The surface this nanobody covers is built from helices and neighbouring loops, with a hydrophobic patch bordered by charged and polar side chains. It belongs to a thioesterase from Fulvivirga imtechensis.

The target sequence is: MFCLPFAGGNKYSFGEYERFAPEFVEVIPVELPGRGSRADEALLTNIYDLAEDVFFSIKNKLDKPYILYGHSMGGLLAYLTAKLIIKNFSSEPLHMFITGCTAPSTRDKSYLHLLSKEDFIKKLKELGGCPEEILNNGDILDFFEPIIKADFQAVESFEYQQTTPFDIPLTLMFGMSEKVTQSEMREWQKETTRSIDIIQMPGDHFFINQFGFQIIKVIARKISNQLQKL

The starting nanobody is: EVQLVESGGGLVQTGDSLRLSCAASGSDVSDFEMAWFRQAPGKQRELVARVAAKGRANYADFAKVRFTISRDTAKQTVYLQMSSLRPEDTAVYYCAVAQGFKLYWGQGTQVTVSS

Backbone model:
């Protein structure tokens, strides 16, 4: 399972998934430029450049059955990476799991990277994933803000064009307290010829911080059924 | 969960040197950026220095000349070498590690610099 991070995240954002994963699932977090073990590389501000980087990071590791997982920005990266995999005639994933990400066709232009510092902090509070100790201290926020702003700018560079749907099963999950509708999540059906599953989880946009075990159980159950057919 | 334990604080005189240590346990921190912060009475915590996983360091302006951050990845430990200490360096010094949007803090170590 290749795990793609949310805005401001790094490859270590999925530590609970590694702990909870069954033995037949290897969790492989993907590191993006400009953070974590790649902190000496430049931050990318274009989502298509990020997706190219993800593809190049994984393309030589597709010799076994695999899945893509992404949360928020990582959901959009999983979508774009799947398009690159198909374009390059690489072995396709068995399944894609996407959390906290509306369909590509429904995405709003928000320009969060252009907000004033005050409005940026307000938006981070609304998302619920950033601790108040970070938001209330400028020196602590400055530690994370460049990465978060670069990732917001990258997500905001996305321009939807409807292309041929892929033939990959999708499972979508979102928080009950998110500003996301069932109708918006159902728009993901445009992107695949396979039926989609939509699961609502307790919590906000960062429900993945509390429900990692339940998410892994859903993932493990669905791919166990597919592996039996191989 | 990661646990951070600071040590090496104490009461010293103006011009003295101290070396602070921060030992990490409960999780591997080798690939995370680590930092030292400080908090003087009545003030917010402020960054002192930060060190990337590969050893690149960055400093607050007040620390650039007098302080050095380093890490020993094998020992899961980060250090702050402080020299030419001044009364205004009196604070509780905190070790931190950032994992996603979670900050893990130690309990802090008191540094007091007398005139």
């Amino acid at each position: 399972m290749f795990c793609l991070p949310f805005a401001g995240g790094n490859k270590y954002s999925f530590g609970e998934y590694e702990r909870f994963a069954p033995e037949f699932v290897e969790v492989i977090p993907v590191e993006l430029p400009g953070r974590g073990s790649r902190a000496d590389e430049a931050l990318l501000t274009n989502i298509y450049d990020l997706a190219e980087d993800v593809f190049f990071s994984i393309k030589n590791k597709l010799d076994k059955p695999y899945i893509l997982y992404g949360h928020s920005m990582g959901g959009l990266l999983a979508y774009l990476t799947a398009k690159l995999i198909i374009k390059n005639f690489s072995s396709e994933p068995l399944h894609m799991f996407i959390t906290g990400c509306t369909a590509p066709s429904t995405r709003d232009k928000s320009y969060l990277h252009l907000l004033s510092k005050e409005d940026f902090i307000k938006k981070l509070k609304e998302l619920g994933g950033c601790p108040e100790e970070i938001l209330n201290n400028g020196d602590i926020l400055d530690f994370f803000e460049p990465i978060i702003k670069a990732d917001f700018q990258a997500v905001e560079s996305f321009e939807y064009q409807q292309t041929t749907p892929f033939d990959i099963p999708l499972t979508l999950m979102f928080g009950m307290s998110e500003k996301v509708t069932q109708s918006e999540m159902r728009e993901w059906q445009k992107e695949t010829t396979r039926s989609i599953d939509i699961i609502q989880m307790p919590g906000d946009h960062f429900f993945i911080n509390q429900f990692g075990f339940q998410i892994i159980k859903v993932i493990a159950r669905k791919i166990s059924n597919q592996l039996q057919k191989l | 969960e990661v646990q951070l334990v600071e040590s090496g604080g104490g009461l010293v005189q103006t011009g003295d040197s101290l070396r602070l240590s921060c030992a990490a346990s409960g999780s591997d921190v080798s690939d995370f950026e680590m930092a030292w912060f400080r908090q003087a009475p009545g003030k917010q915590r402020e960054l002192v220095a930060r060190v990337a996983a590969k050893g690149r360091a960055n400093y607050a302006d007040f620390a650039k000349v007098r302080f050095t951050i380093s890490r020993d990845t094998a020992k899961q430990t980060v250090y702050l070498q402080m020299s030419s200490l001044r009364p205004e360096d009196t604070a509780v010094y905190y070790c931190a590690v950032a994992q996603g949007f979670k900050l893990y803090w130690g309990q802090g170590t008191q540094v007091t610099v007398s005139s």

Every structure and outcome here comes from computation, and none from experiment. Numbering runs sequentially along each chain, without an antibody scheme.

At the start, the binder's CDR1 meets target K11 and Y12, while its CDR3 lies against target I140, F143 and F144. CDR1 and CDR2 also reach F143, and the framework rests on target D139 and I140. Each candidate edits the best binder so far, which we call the working design.

We begin with Q99R in CDR3, where the glutamine has no steady contact with the target. The modelled interaction is essentially unchanged, so we keep the starting design. The arginine only grazes target N10 and Y12, probably too lightly to matter.

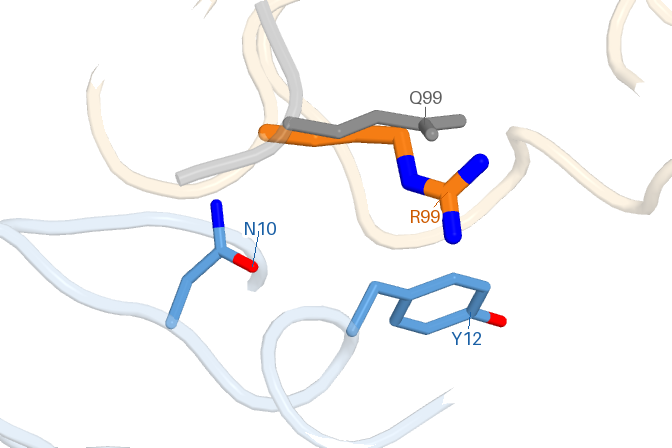
Q99R beside target N10 and Y12, with the old side chain gray, the new one orange and target residues blue. Each close-up shows one of several predicted models, with close polar atoms joined by dashes; a bond that most other predictions lack is treated as absent in the text.

The next candidate combines D31R, F101N and L103I. In CDR1, D31 forms a salt bridge with target K11 and a hydrogen bond to Y12. In CDR3, F101 touches target F6, C130 and I148, and L103 touches I140 and F144. This is expected to be a much weaker binder. No reliable pose emerges, so repulsion from K11 and lost hydrophobic contact are only possible explanations.

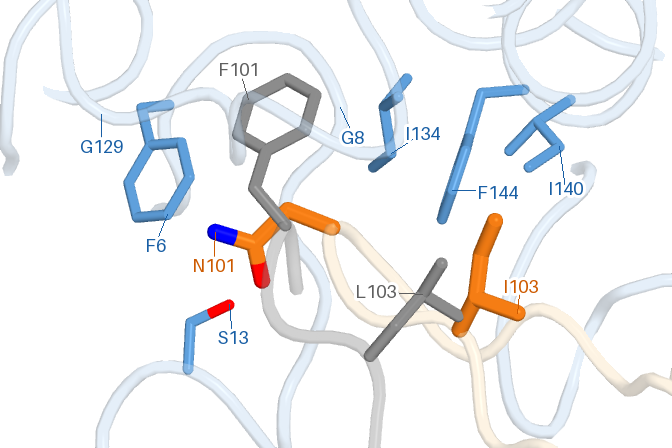
F101N and L103I with target F6, I134, I140 and F144.

Now take D31Y, F32I and E33F, all in CDR1. D31 pairs with target K11, F32 leans on Y12, and E33 lies against F143. The candidate underperforms in silico. Its placement is uncertain, so the contacts cannot tell us why.

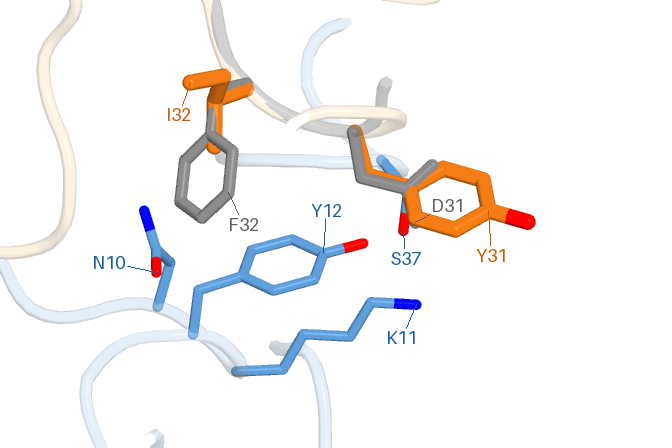
D31Y and F32I, laid onto the working design's pose, near target K11, Y12 and S37.

E33F also comes with K54N in CDR2 and G100N in CDR3. E33 contacts target F143, K54 brushes S37 and D40, and G100 skims N10, S13 and F144. The modelled interaction gets weaker. F33 reaches target F143 and F144, N54 meets A39 and D40, and N100 hydrogen-bonds to S13. However, binder Q44 loses its hydrogen bond to target N136 and binder L103 leaves F144, suggesting that local gains disturb the wider fit.

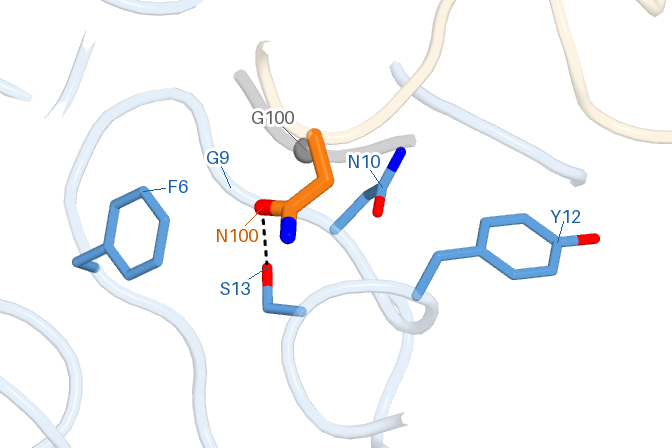
G100N with target N10, Y12 and S13.

What about G100R alone, replacing that glycine near target N10, S13 and F144? It is expected to be a weaker binder. There is no dependable pose to inspect, but the loop may need glycine's small size or backbone freedom.

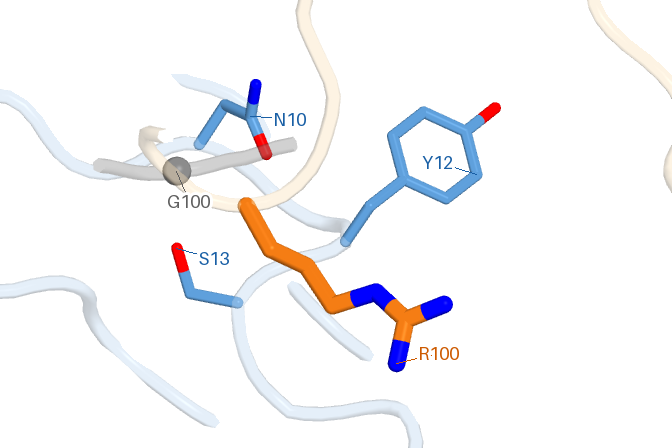
G100R with target N10, Y12 and S13.

Staying in CDR3, we have A98H, G100S and F101L. A98 sits against target F143 and F144, G100 near N10, and F101 against F6, C130 and I148. Together they underperform in silico. The binder cannot be placed reliably, though crowding by the histidine is one possibility.

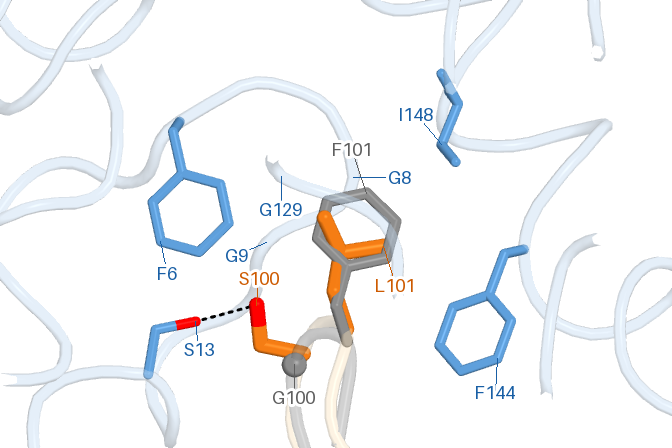
F101L and G100S with target F6, S13, F144 and I148.

Another candidate joins F32I, E33R and G100R, replacing residues that touch target Y12, F143 and, faintly, N10. Here the modelled interaction gets much weaker, and the pose is unresolved. G100R probably contributes, given its result alone, but the other two edits cannot be separated.

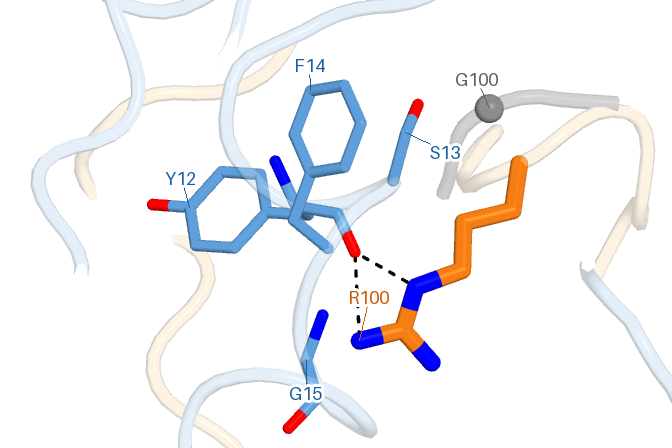
G100R with target Y12, S13, F14 and G15.

D31E lengthens the acidic side chain that engages target K11 and Y12. It performs about the same in silico and is not kept. Glutamate preserves the salt bridge and exchanges Y12 for contact with target S37, including a backbone hydrogen bond, while binder K54 gains one to D40. The trade appears even.

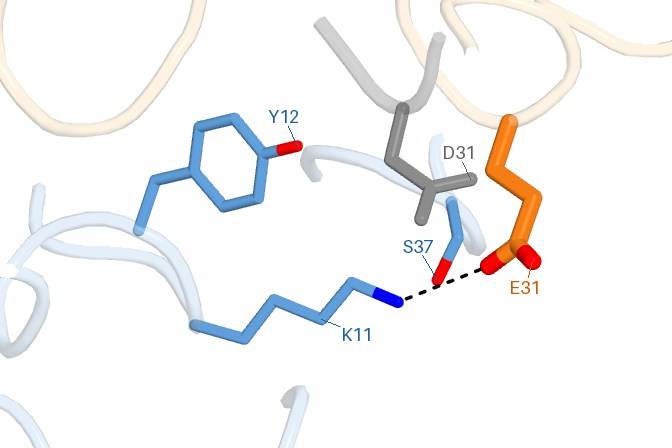
D31E with target K11, Y12 and S37.

D31S removes the charge from that same partner of target K11 and Y12. The modelled interaction holds level, and the working design stays. Serine rests against target S37, and binder F101 slips off C130. The salt bridge seems dispensable, perhaps because water competes for these charges.

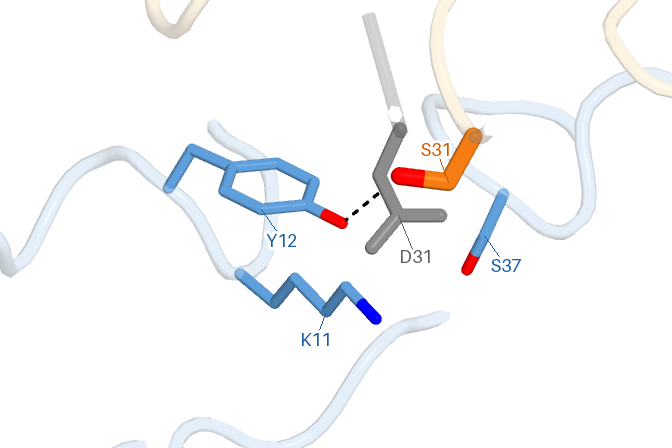
D31S with target K11, Y12 and S37.

One position along, F32S replaces the aromatic ring lying against target Y12. This candidate outperforms in silico and becomes the working design. Serine hydrogen-bonds to Y12, and either that bond or relief from a bulky ring could explain the gain.

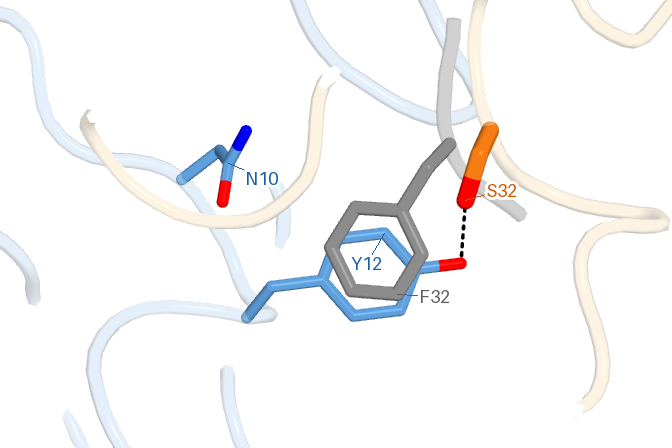
F32S with target N10 and Y12.

From there come S32L, A52G and F101N. S32 holds its bond to target Y12, A52 in CDR2 grazes A39 and D40, and F101 now lies among target G129, C130, P131, F144 and I148. The result is expected to be a stronger binder, and all three edits carry forward.

L32 nestles against target Y12, G52 remains in light contact, and N101 meets I134. Binder E33 gains contact with target A39, and framework R45 forms a salt bridge with D139, while D31 lets go of K11 and S37. The binder may be settling differently, but no single edit can take the credit.

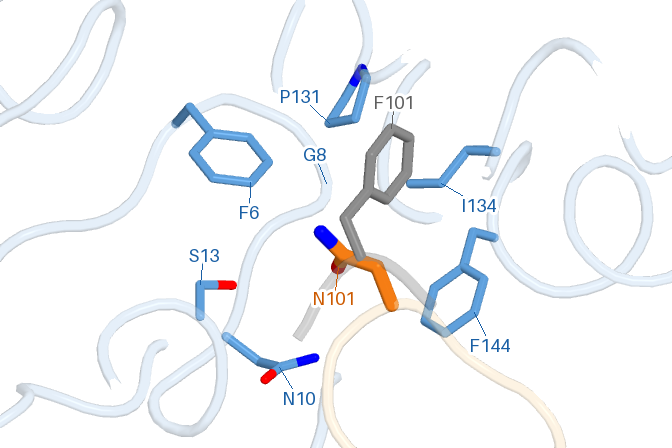
F101N with target F6, P131, I134 and F144.

Next consider G52R, G100S and N101S. G52 sits near target A39 and D40, the G100 backbone hydrogen-bonds to N10, and N101 touches I134. In silico, the candidate underperforms by a wide margin. All three new residues hydrogen-bond to the target backbone: R52 at A39, S100 at Y12 and S13, and S101 at G8 and G9. Yet binder E33 loses A39 and R45 loses D139, which may outweigh those bonds.

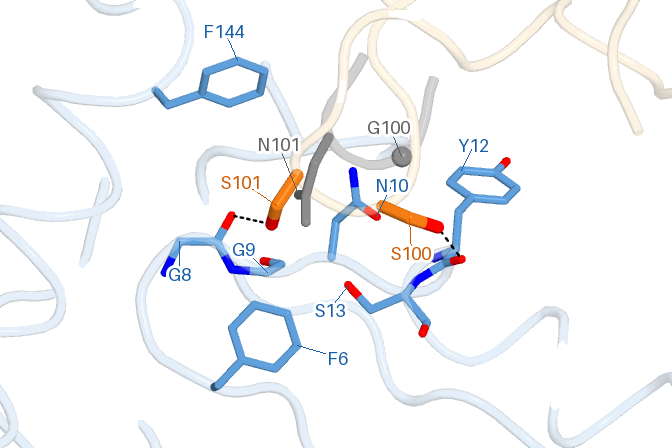
N101S and G100S with target G8, G9, N10, Y12 and S13.

A53P changes a CDR2 alanine whose backbone hydrogen-bonds to target D40. The modelled interaction gets stronger, and the edit joins the working design. Proline gives up that bond and fits against target S37. Its ring restricts the backbone, so it may hold CDR2 in a suitable shape.

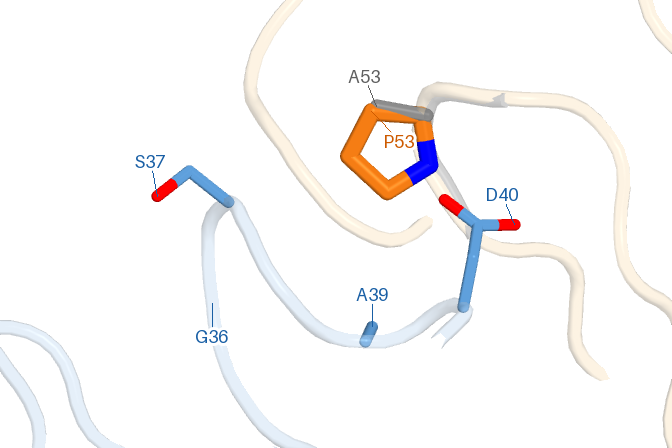
A53P with target G36, S37, A39 and D40.

We turn to D31N, E33Y and L103Q. In this working design D31 again pairs with target K11, E33 touches A39 and F143, and L103 covers I140 and F143. A much weaker binder is expected, with no trustworthy pose. Polar glutamine on a hydrophobic patch is a plausible cause, as is the bulk of tyrosine.

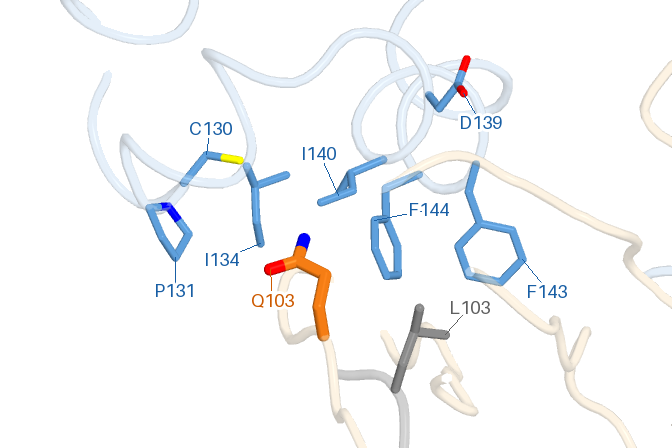
L103Q with target I134, I140, F143 and F144.

G52S adds a small polar side chain where glycine just reaches target A39 and D40. The modelled interaction gets far weaker. Serine hydrogen-bonds to D40, and binder D31 gains bonds to target Y12 and S37. But E33 loses A39 and R45 loses D139, just as in the candidate containing G52R. A side chain here may push the binder out of its seat.

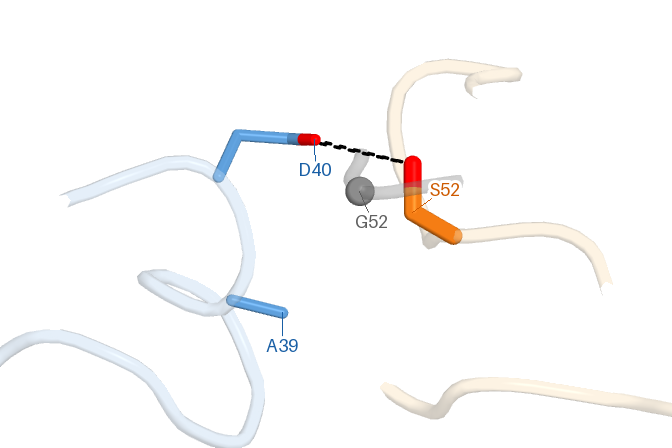
G52S with target A39 and D40.

N101K puts a longer, positive side chain in place of the asparagine touching target I134. It underperforms in silico, so asparagine stays. Lysine contacts target P131 instead, a shift that does not clearly explain the loss.

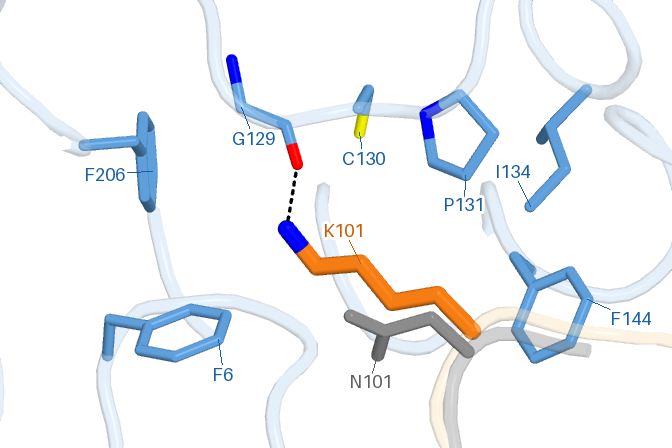
N101K with target F6, P131, I134 and F144.

The best design overall carries F32L, A52G, A53P and F101N. It is expected to be a much stronger binder than the start, although its interface is predicted with only moderate confidence.

Its sequence is: EVQLVESGGGLVQTGDSLRLSCAASGSDVSDLEMAWFRQAPGKQRELVARVGPKGRANYADFAKVRFTISRDTAKQTVYLQMSSLRPEDTAVYYCAVAQGNKLYWGQGTQVTVSS

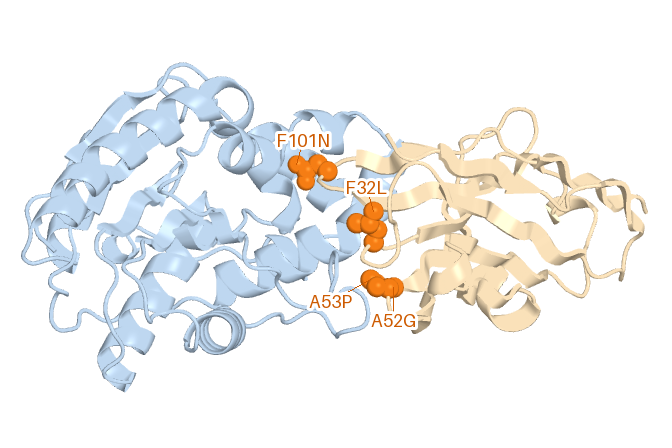
The final complex, with the target pale blue, the binder pale orange and side chains that differ from the start as orange spheres.

So what does this target want? The predictions favor covering its hydrophobic patch, with binder E33, A35, F37, R50, A98 and L103 around target F143, and binder R45 offering a positive charge to nearby D139. Along the target loop from S37 to D40, they favor glycine at binder position 52 and proline at 53, with the backbone of residues 54 to 56 bonding to D40.

Facing target Y12, position 32 does well with serine or, alongside other edits, leucine. Asparagine is preferred to lysine at 101, while position 31 accepts either acid or serine.

The predictions argue against replacing the glycines at 52 and 100. They also favor keeping E33, the small A98 and the hydrophobic L103, though that evidence comes only from combined edits. Above all, they discourage adding local hydrogen bonds at the expense of contacts elsewhere on the interface.